The target is a response regulator from Oligoflexus sp., possibly a single domain of it.

Target sequence: MIGEFIILAQSIFWREHFNRQLYRRGCQVNFLFVDDEPEILEWYVDLFRFMAPEAKLTMAADGRAALESCRSTHFSLIVTDCNMPNMDGMEFIRHLRSEDNLSRAAPVIIASGRDLPMDFIAKYDNVHEIQKPIHGQILLKLSSKLTKIPIF

Starting binder: MSLEDMSEEELIFFAKVFAKSAISAFDDLVEAVKSGNPEKSVRALRRLMRFLSELKEVIEEILRRKAQ

Predicted complex (target, then binder):
Amino acid sequence: MIGEFIILAQSIFWREHFNRQLYRRGCQVNFLFVDDEPEILEWYVDLFRFMAPEAKLTMAADGRAALESCRSTHFSLIVTDCNMPNMDGMEFIRHLRSEDNLSRAAPVIIASGRDLPMDFIAKYDNVHEIQKPIHGQILLKLSSKLTKIPIF
Amino acid sequence: MSLEDMSEEELIFFAKVFAKSAISAFDDLVEAVKSGNPEKSVRALRRLMRFLSELKEVIEEILRRKAQ
Repeated sequence: MIGEFIILAQSIFWREHFNRQLYRRGCQVNFLFVDDEPEILEWYVDLFRFMAPEAKLTMAADGRAALESCRSTHFSLIVTDCNMPNMDGMEFIRHLRSEDNLSRAAPVIIASGRDLPMDFIAKYDNVHEIQKPIHGQILLKLSSKLTKIPIF
Repeated sequence: MSLEDMSEEELIFFAKVFAKSAISAFDDLVEAVKSGNPEKSVRALRRLMRFLSELKEVIEEILRRKAQ
């Protein structure tokens, strides 16, 4: 029991130290969250504040705003909703992968309430679907895998 | 990928994240109520409830394993 607590506390400390060292190497880590609901964007910020405290978190209300952000910023991770006004998540990914921008190959997690067409997922590299409702632990674990930022 | 596939160490980490996020959402709720902003209050309350629900799921899994 006491030994297990010490091991866990050391692991938490190591993760925070590793995140600080990544930032010190001059690599700004940027994450993009795309959703037309402000409540969801706020939830992403609260959640990722503790996973990646040194990361800059950018929010966009639709795919058009997201794509504009990608033209000026390299994102290490993009999390997008599927259904949004103006430009939905699938349209956003199509433009992201086909147009010149700084995040063209970025890992994308797309959240949907239904299965996306299988040909869409097969067509675009580094696109990962999660089913709604989004469970925070699943999102954090997938995000850690895709960004290589350890969570434990 | 499911809760049952996660190690105890991962579950404890997620529990800490959800607890910290719930505390932050509660602070936001208090500020929103004090400011008389009903839209912010409802959003903060919903985030608080969501993080508490996620915390409950993770804690229940940890306790389920310990009861064996």

All structures and effects on binding described here come from computational prediction, not from laboratory tests.

## Variant 1: E54Q

Variant E54Q is predicted to be affinity-lowering. In the binder's second helix, glutamine keeps glutamate's hydrogen bond to the target's G136 backbone and adds contact with target W43. However, binder S21, S24 and R50 lose hydrogen bonds, suggesting that the charge helps position the wider interface.

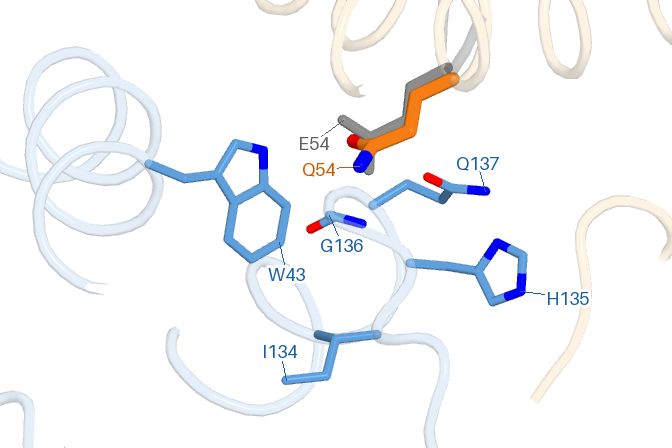
E54Q near target W43 and G136, with the old side chain gray, the new one orange and target residues blue. Dashes in these pictures mark polar contacts in a single prediction; the text follows the consensus of the predictions, so the two can differ.

## Variant 2: V17A

Once V17A is introduced, the predicted interaction weakens sharply. Valine, in the first helix, rests against target F50, whereas the alanine variant cannot be placed reliably. A lone methyl group probably leaves this hydrophobic spot underfilled.

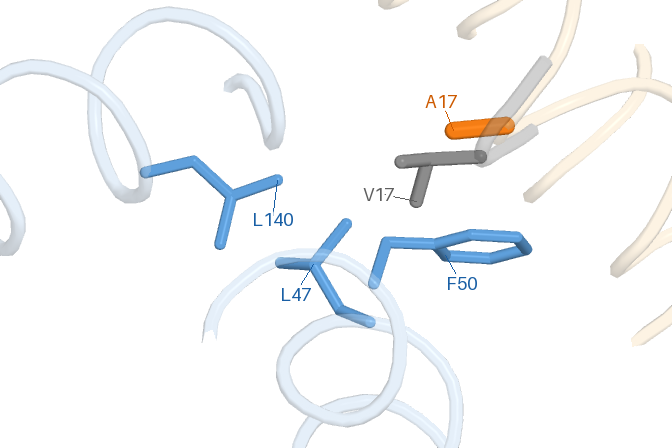
V17A beside target L47, F50 and L140.

## Variant 3: D5E

D5E on the binder leaves predicted binding flat against the running best. Aspartate in the N-terminal loop only grazes target K141, and the longer glutamate finds no consistent partner.

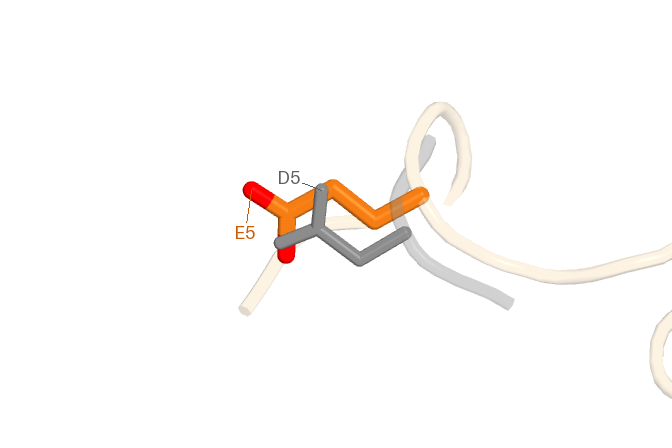
D5E, with no target residue close enough to draw.

## Variant 4: F18Y

The binder with F18Y is expected to match the running best. This first-helix phenylalanine touches target L47, G136 and Q137. Tyrosine hydrogen-bonds to the latter two but leaves L47, and binder M1 and S21 lose contacts, so gains and losses may cancel. The starting design stays.

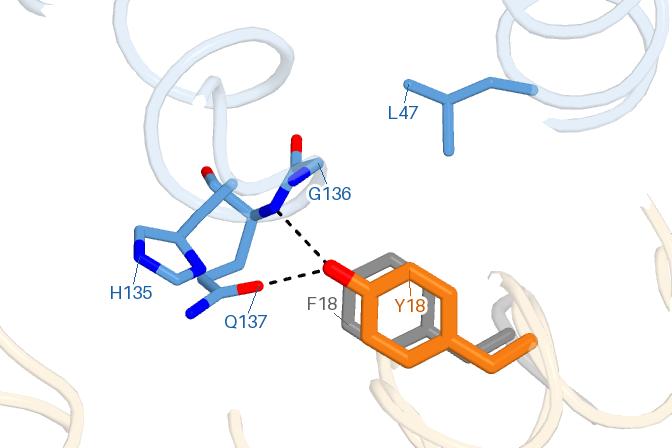
F18Y among target L47, G136 and Q137.

## Variant 5: R50F

Variant R50F is predicted to be strongly affinity-lowering. The second-helix arginine lies against target W43 and hydrogen-bonds to the target's I134 backbone. Phenylalanine has neither the charge nor a side-chain donor, which may be why no dependable complex emerges.

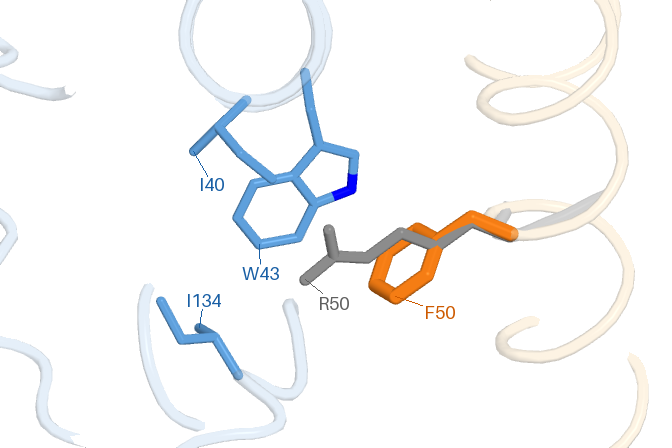
R50F near target I40, W43 and I134.

## Variant 6: V17I

With V17I, the modelled interaction strengthens. Valine reaches only target F50, while isoleucine also reaches M51 and L140. Its extra carbon appears to fill the hydrophobic patch better. This variant becomes the running best.

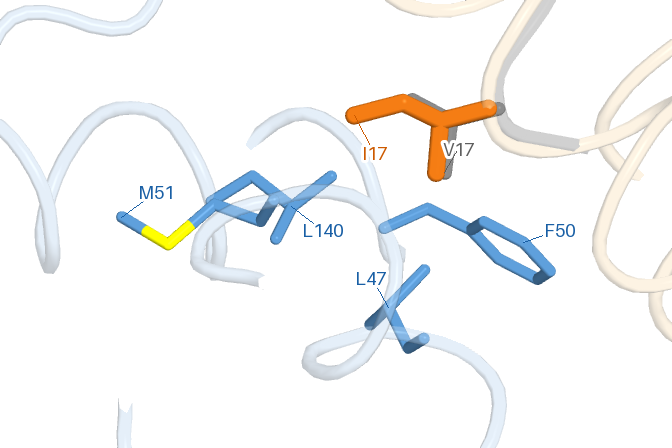
V17I among target L47, F50, M51 and L140.

## Variant 7: E54Q

E54Q, now added to V17I, takes predicted binding far below the running best. In this background glutamate also touches and hydrogen-bonds to target W43. Glutamine keeps only the bond to the target's G136 backbone, and binder S21 and R50 again lose their hydrogen bonds to the target.

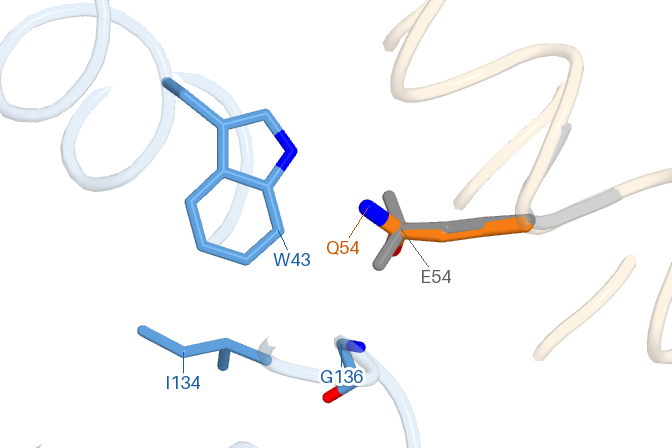
E54Q near target W43, I134 and G136, with the old binder laid onto the new pose.

## Variant 8: R50K

The binder with R50K is predicted to underperform the running best. Lysine preserves the positive charge and the contact with target W43, but loses the bond to the target's I134 backbone. Charge alone seems insufficient without arginine's reach and broad guanidinium group.

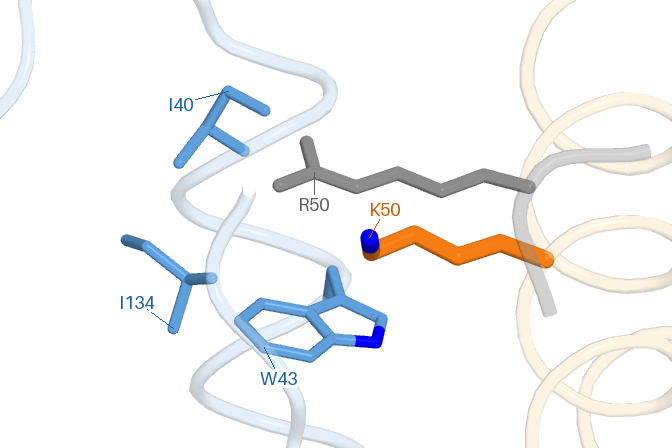
R50K near target I40, W43 and I134.

## Variant 9: E54D

Variant E54D is computed to be affinity-lowering. Aspartate still bonds to the target's G136 backbone but no longer meets target W43. Binder E57 and V58 gain contacts with target Q137, while binder R50 loses its hydrogen bond. Since the charge is unchanged, length probably matters too.

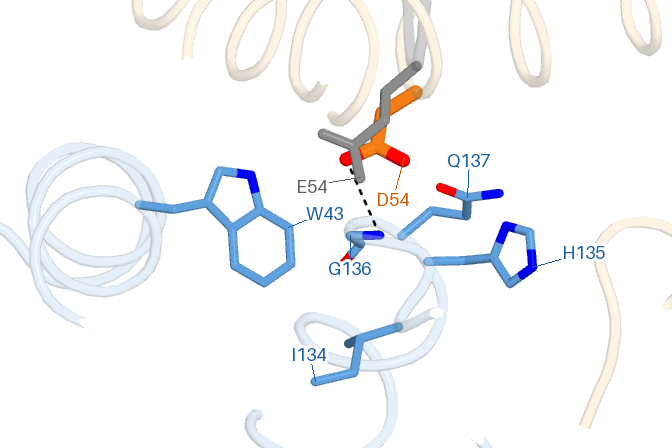
E54D near target W43, I134, G136 and Q137.

## Variant 10: S21M

Once S21M is introduced, the predicted interaction persists essentially unaltered. This first-helix serine touches target D46 and F50 and hydrogen-bonds to the D46 backbone. Methionine instead lies against target L47 and F50, while binder F18, K20 and S24 lose contacts. The exchange looks even, and serine stays.

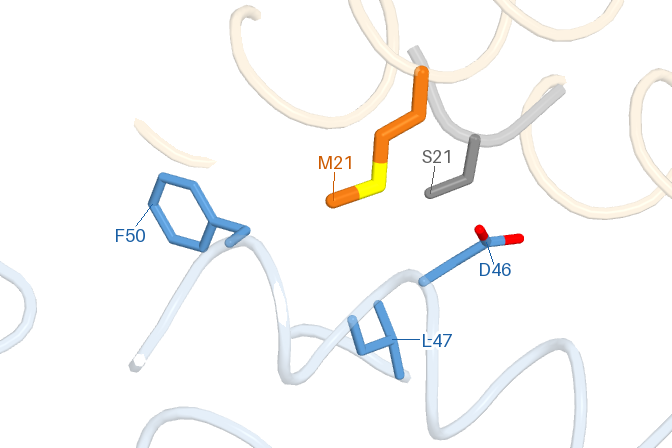
S21M beside target D46, L47 and F50.

## Variant 11: R50Y

R50Y on the binder sends predicted binding far below the running best. Tyrosine retains arginine's contacts with target W43 and I134 and adds a bond to the G136 backbone, although binder S21 and E54 lose contacts. These changes hardly explain so large a drop. The missing charge, or a rigid ring replacing a flexible chain, may contribute.

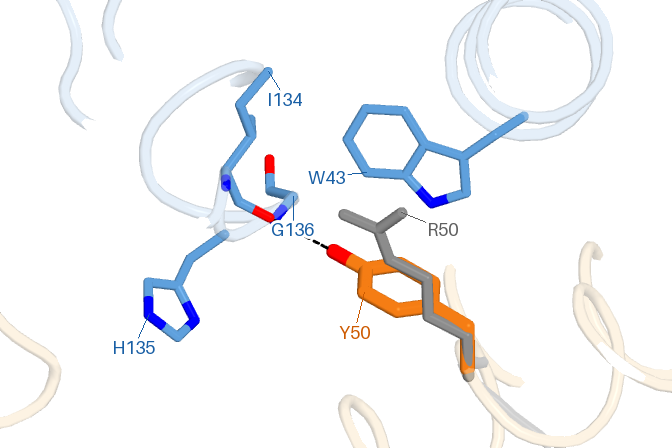
R50Y near target W43, I134 and G136, with the old binder laid onto the new pose.

## Variant 12: M6F

The binder with M6F is predicted to outbind the running best. Methionine in the N-terminal loop touches target Q137, I138 and K141, and phenylalanine keeps only Q137 and K141. Binder M1 and E54 also lose contacts, so the contacts do not explain the gain, though a rigid ring might steady the loop. M6F joins V17I in the running best.

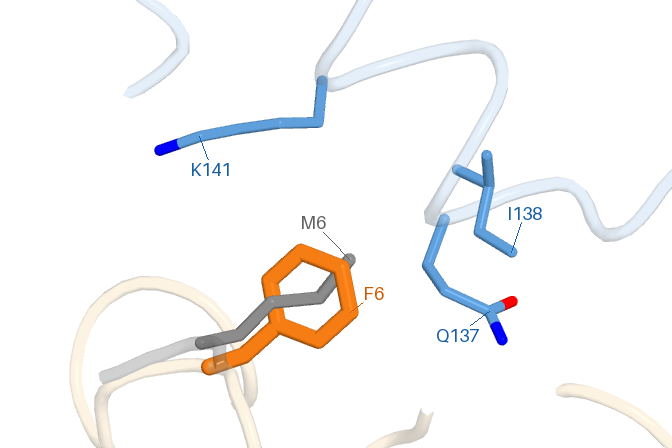
M6F beside target Q137, I138 and K141.

## Variant 13: R50K

Variant R50K, on this updated background, is predicted to be affinity-lowering. Lysine again stays against target W43 without arginine's bond to the I134 backbone, and binder R43 loses touch with target P38. The repeat supports a preference for arginine's particular geometry.

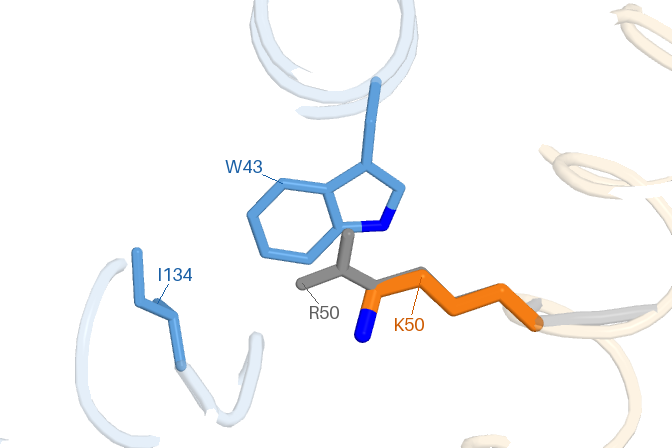
R50K near target W43 and I134, with the old binder laid onto the new pose.

## Variant 14: F14Q

With F14Q, the computed interaction weakens greatly. This first-helix phenylalanine spans target Q137, L140 and I151. Glutamine touches Q137 and bonds to its backbone, but abandons both hydrophobic partners. Binder F18 picks up target L140 and binder E57 bonds to Q137, apparently without making up for the lost ring.

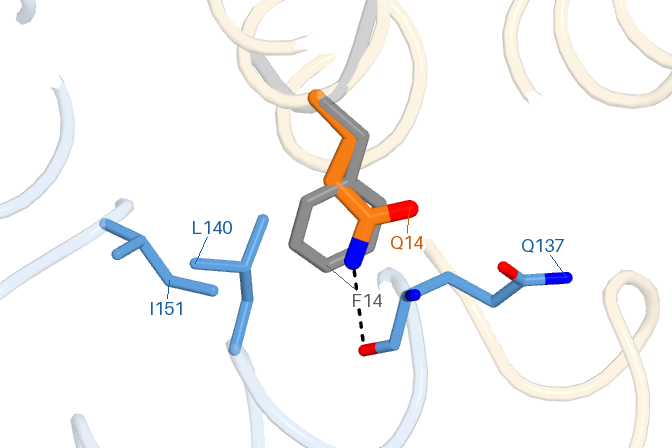
F14Q near target Q137, L140 and I151, with the old binder laid onto the new pose.

## Variant 15: E54V

E54V on the binder puts predicted binding far below the running best. Glutamate bonds to the target's G136 backbone, whereas the valine variant has no trustworthy placement. Short, nonpolar and less favorable in helices, valine seems a poor substitute for a long hydrogen-bond acceptor.

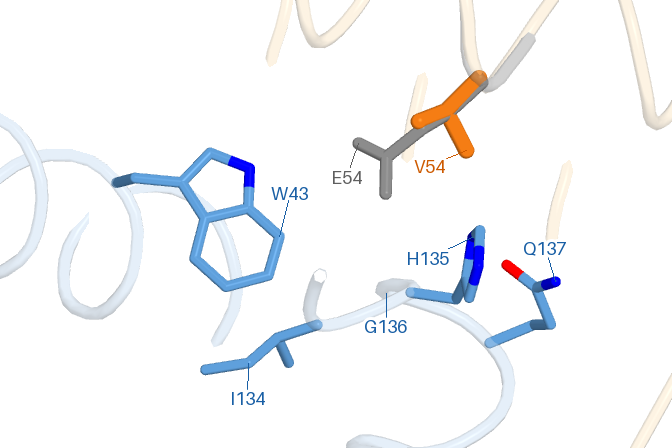
E54V near target W43 and G136, with the variant laid onto the earlier design's pose.

## Variant 16: R43W

The binder with R43W is expected to underperform the running best. The second-helix arginine touches target P38 and E39 and forms a salt bridge with E42. Tryptophan keeps P38 and E39 but loses E42, and binder S24 leaves target F50. This acidic patch likely prefers positive charge to aromatic bulk.

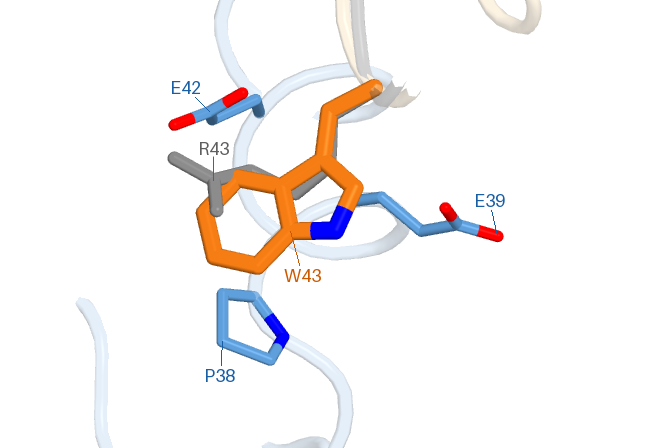
R43W beside target P38, E39 and E42.

## Variant 17: F51H

Variant F51H is predicted to be strongly affinity-enhancing. In the second helix, histidine keeps phenylalanine's contacts with target W43, D46 and L47 and adds a hydrogen bond to D46. Binder I17 also gains target L47, and binder R47 gains target E39. A polar ring plausibly preserves the packing while giving the carboxylate a partner. F51H is carried forward with M6F and V17I.

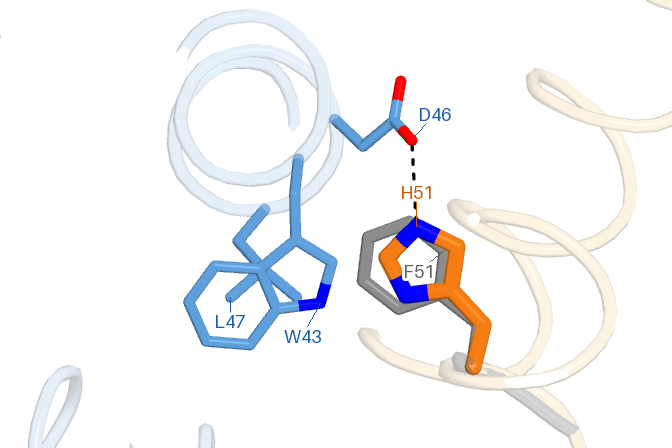
F51H among target W43, D46 and L47.

## Variant 18: F14V

Once F14V is introduced, the modelled interaction weakens. Valine keeps target Q137 and L140 but falls short of I151. The binder's N-terminal loop gains contacts, while S24 and R43 lose some. The drop is milder than with glutamine, suggesting that both hydrophobicity and size count here.

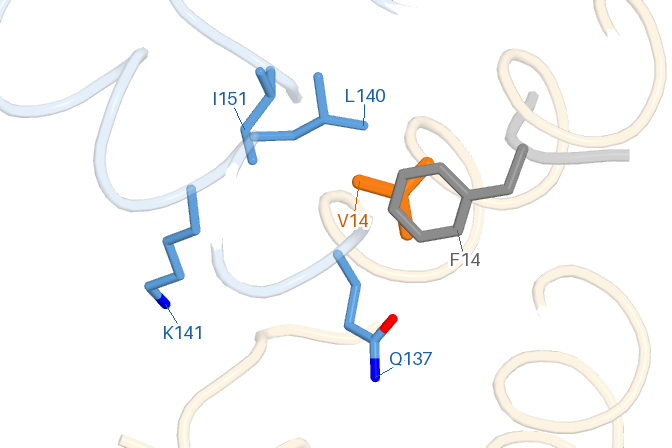
F14V near target Q137, L140 and I151.

## Variant 19: I17L

I17L on the binder drops predicted binding far below the running best. Both isomers touch target L47, F50 and L140, so their own contacts do not explain the result. Binder S21, S24 and R47 lose contacts while M1 and E54 gain some, hinting that leucine's different branching shifts how the helices sit.

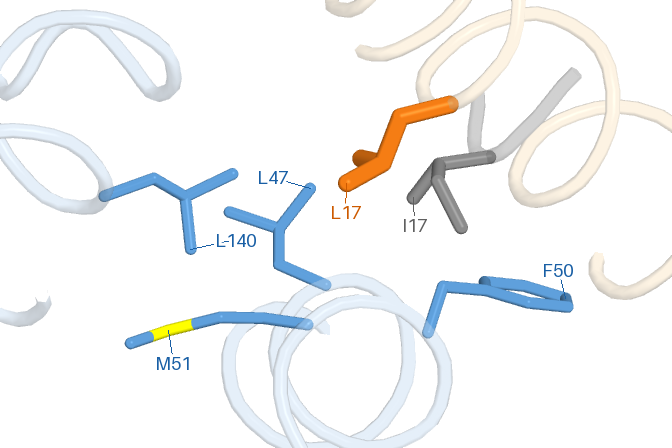
I17L among target L47, F50, M51 and L140.

## What the target wants

The best design overall carries M6F, V17I and F51H, and is predicted to bind far better than the start, with a confidently modelled interface.

Final binder: MSLEDFSEEELIFFAKIFAKSAISAFDDLVEAVKSGNPEKSVRALRRLMRHLSELKEVIEEILRRKAQ

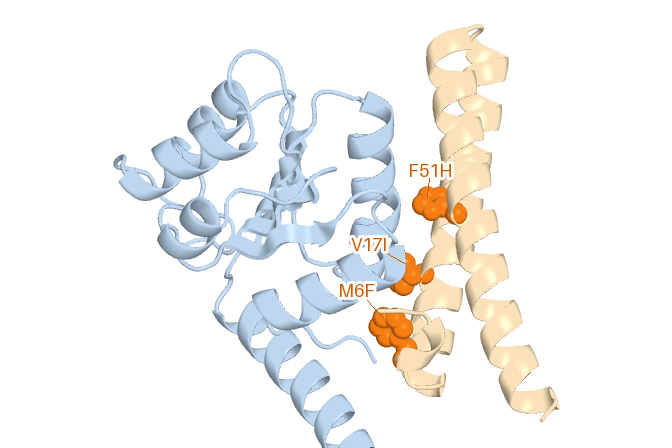
The final complex, with the target pale blue, the binder pale orange and side chains that differ from the start as orange spheres.

On the first helix, the predictions favor closely fitted hydrophobic side chains. Binder position 14 needs a large one, such as phenylalanine, to span target L140 and I151. Position 17 prefers isoleucine against target L47, F50 and L140: valine does less well, and alanine and leucine fare badly. In the preceding loop, phenylalanine is favored at position 6, beside target Q137 and K141.

On the second helix, the predictions favor specific polar partners. Binder R43, R46 and R47 form salt bridges with the target's acidic E39, E42 and D46, although only R43 is tested. Position 51 benefits most, from a histidine that both touches target W43 and hydrogen-bonds to target D46. Binder R50 and E54 reach the target backbone at I134 and G136, and even conservative replacements lower predicted binding.

The changes to avoid are aromatics at binder positions 43 and 50, a shorter or neutral residue at 54, and a small or polar one at 14. Positions 5, 18 and 21 tolerate the mutations tried without predicted gain. An added hydrogen bond is no guarantee of improvement, and seems most useful when the existing packing survives.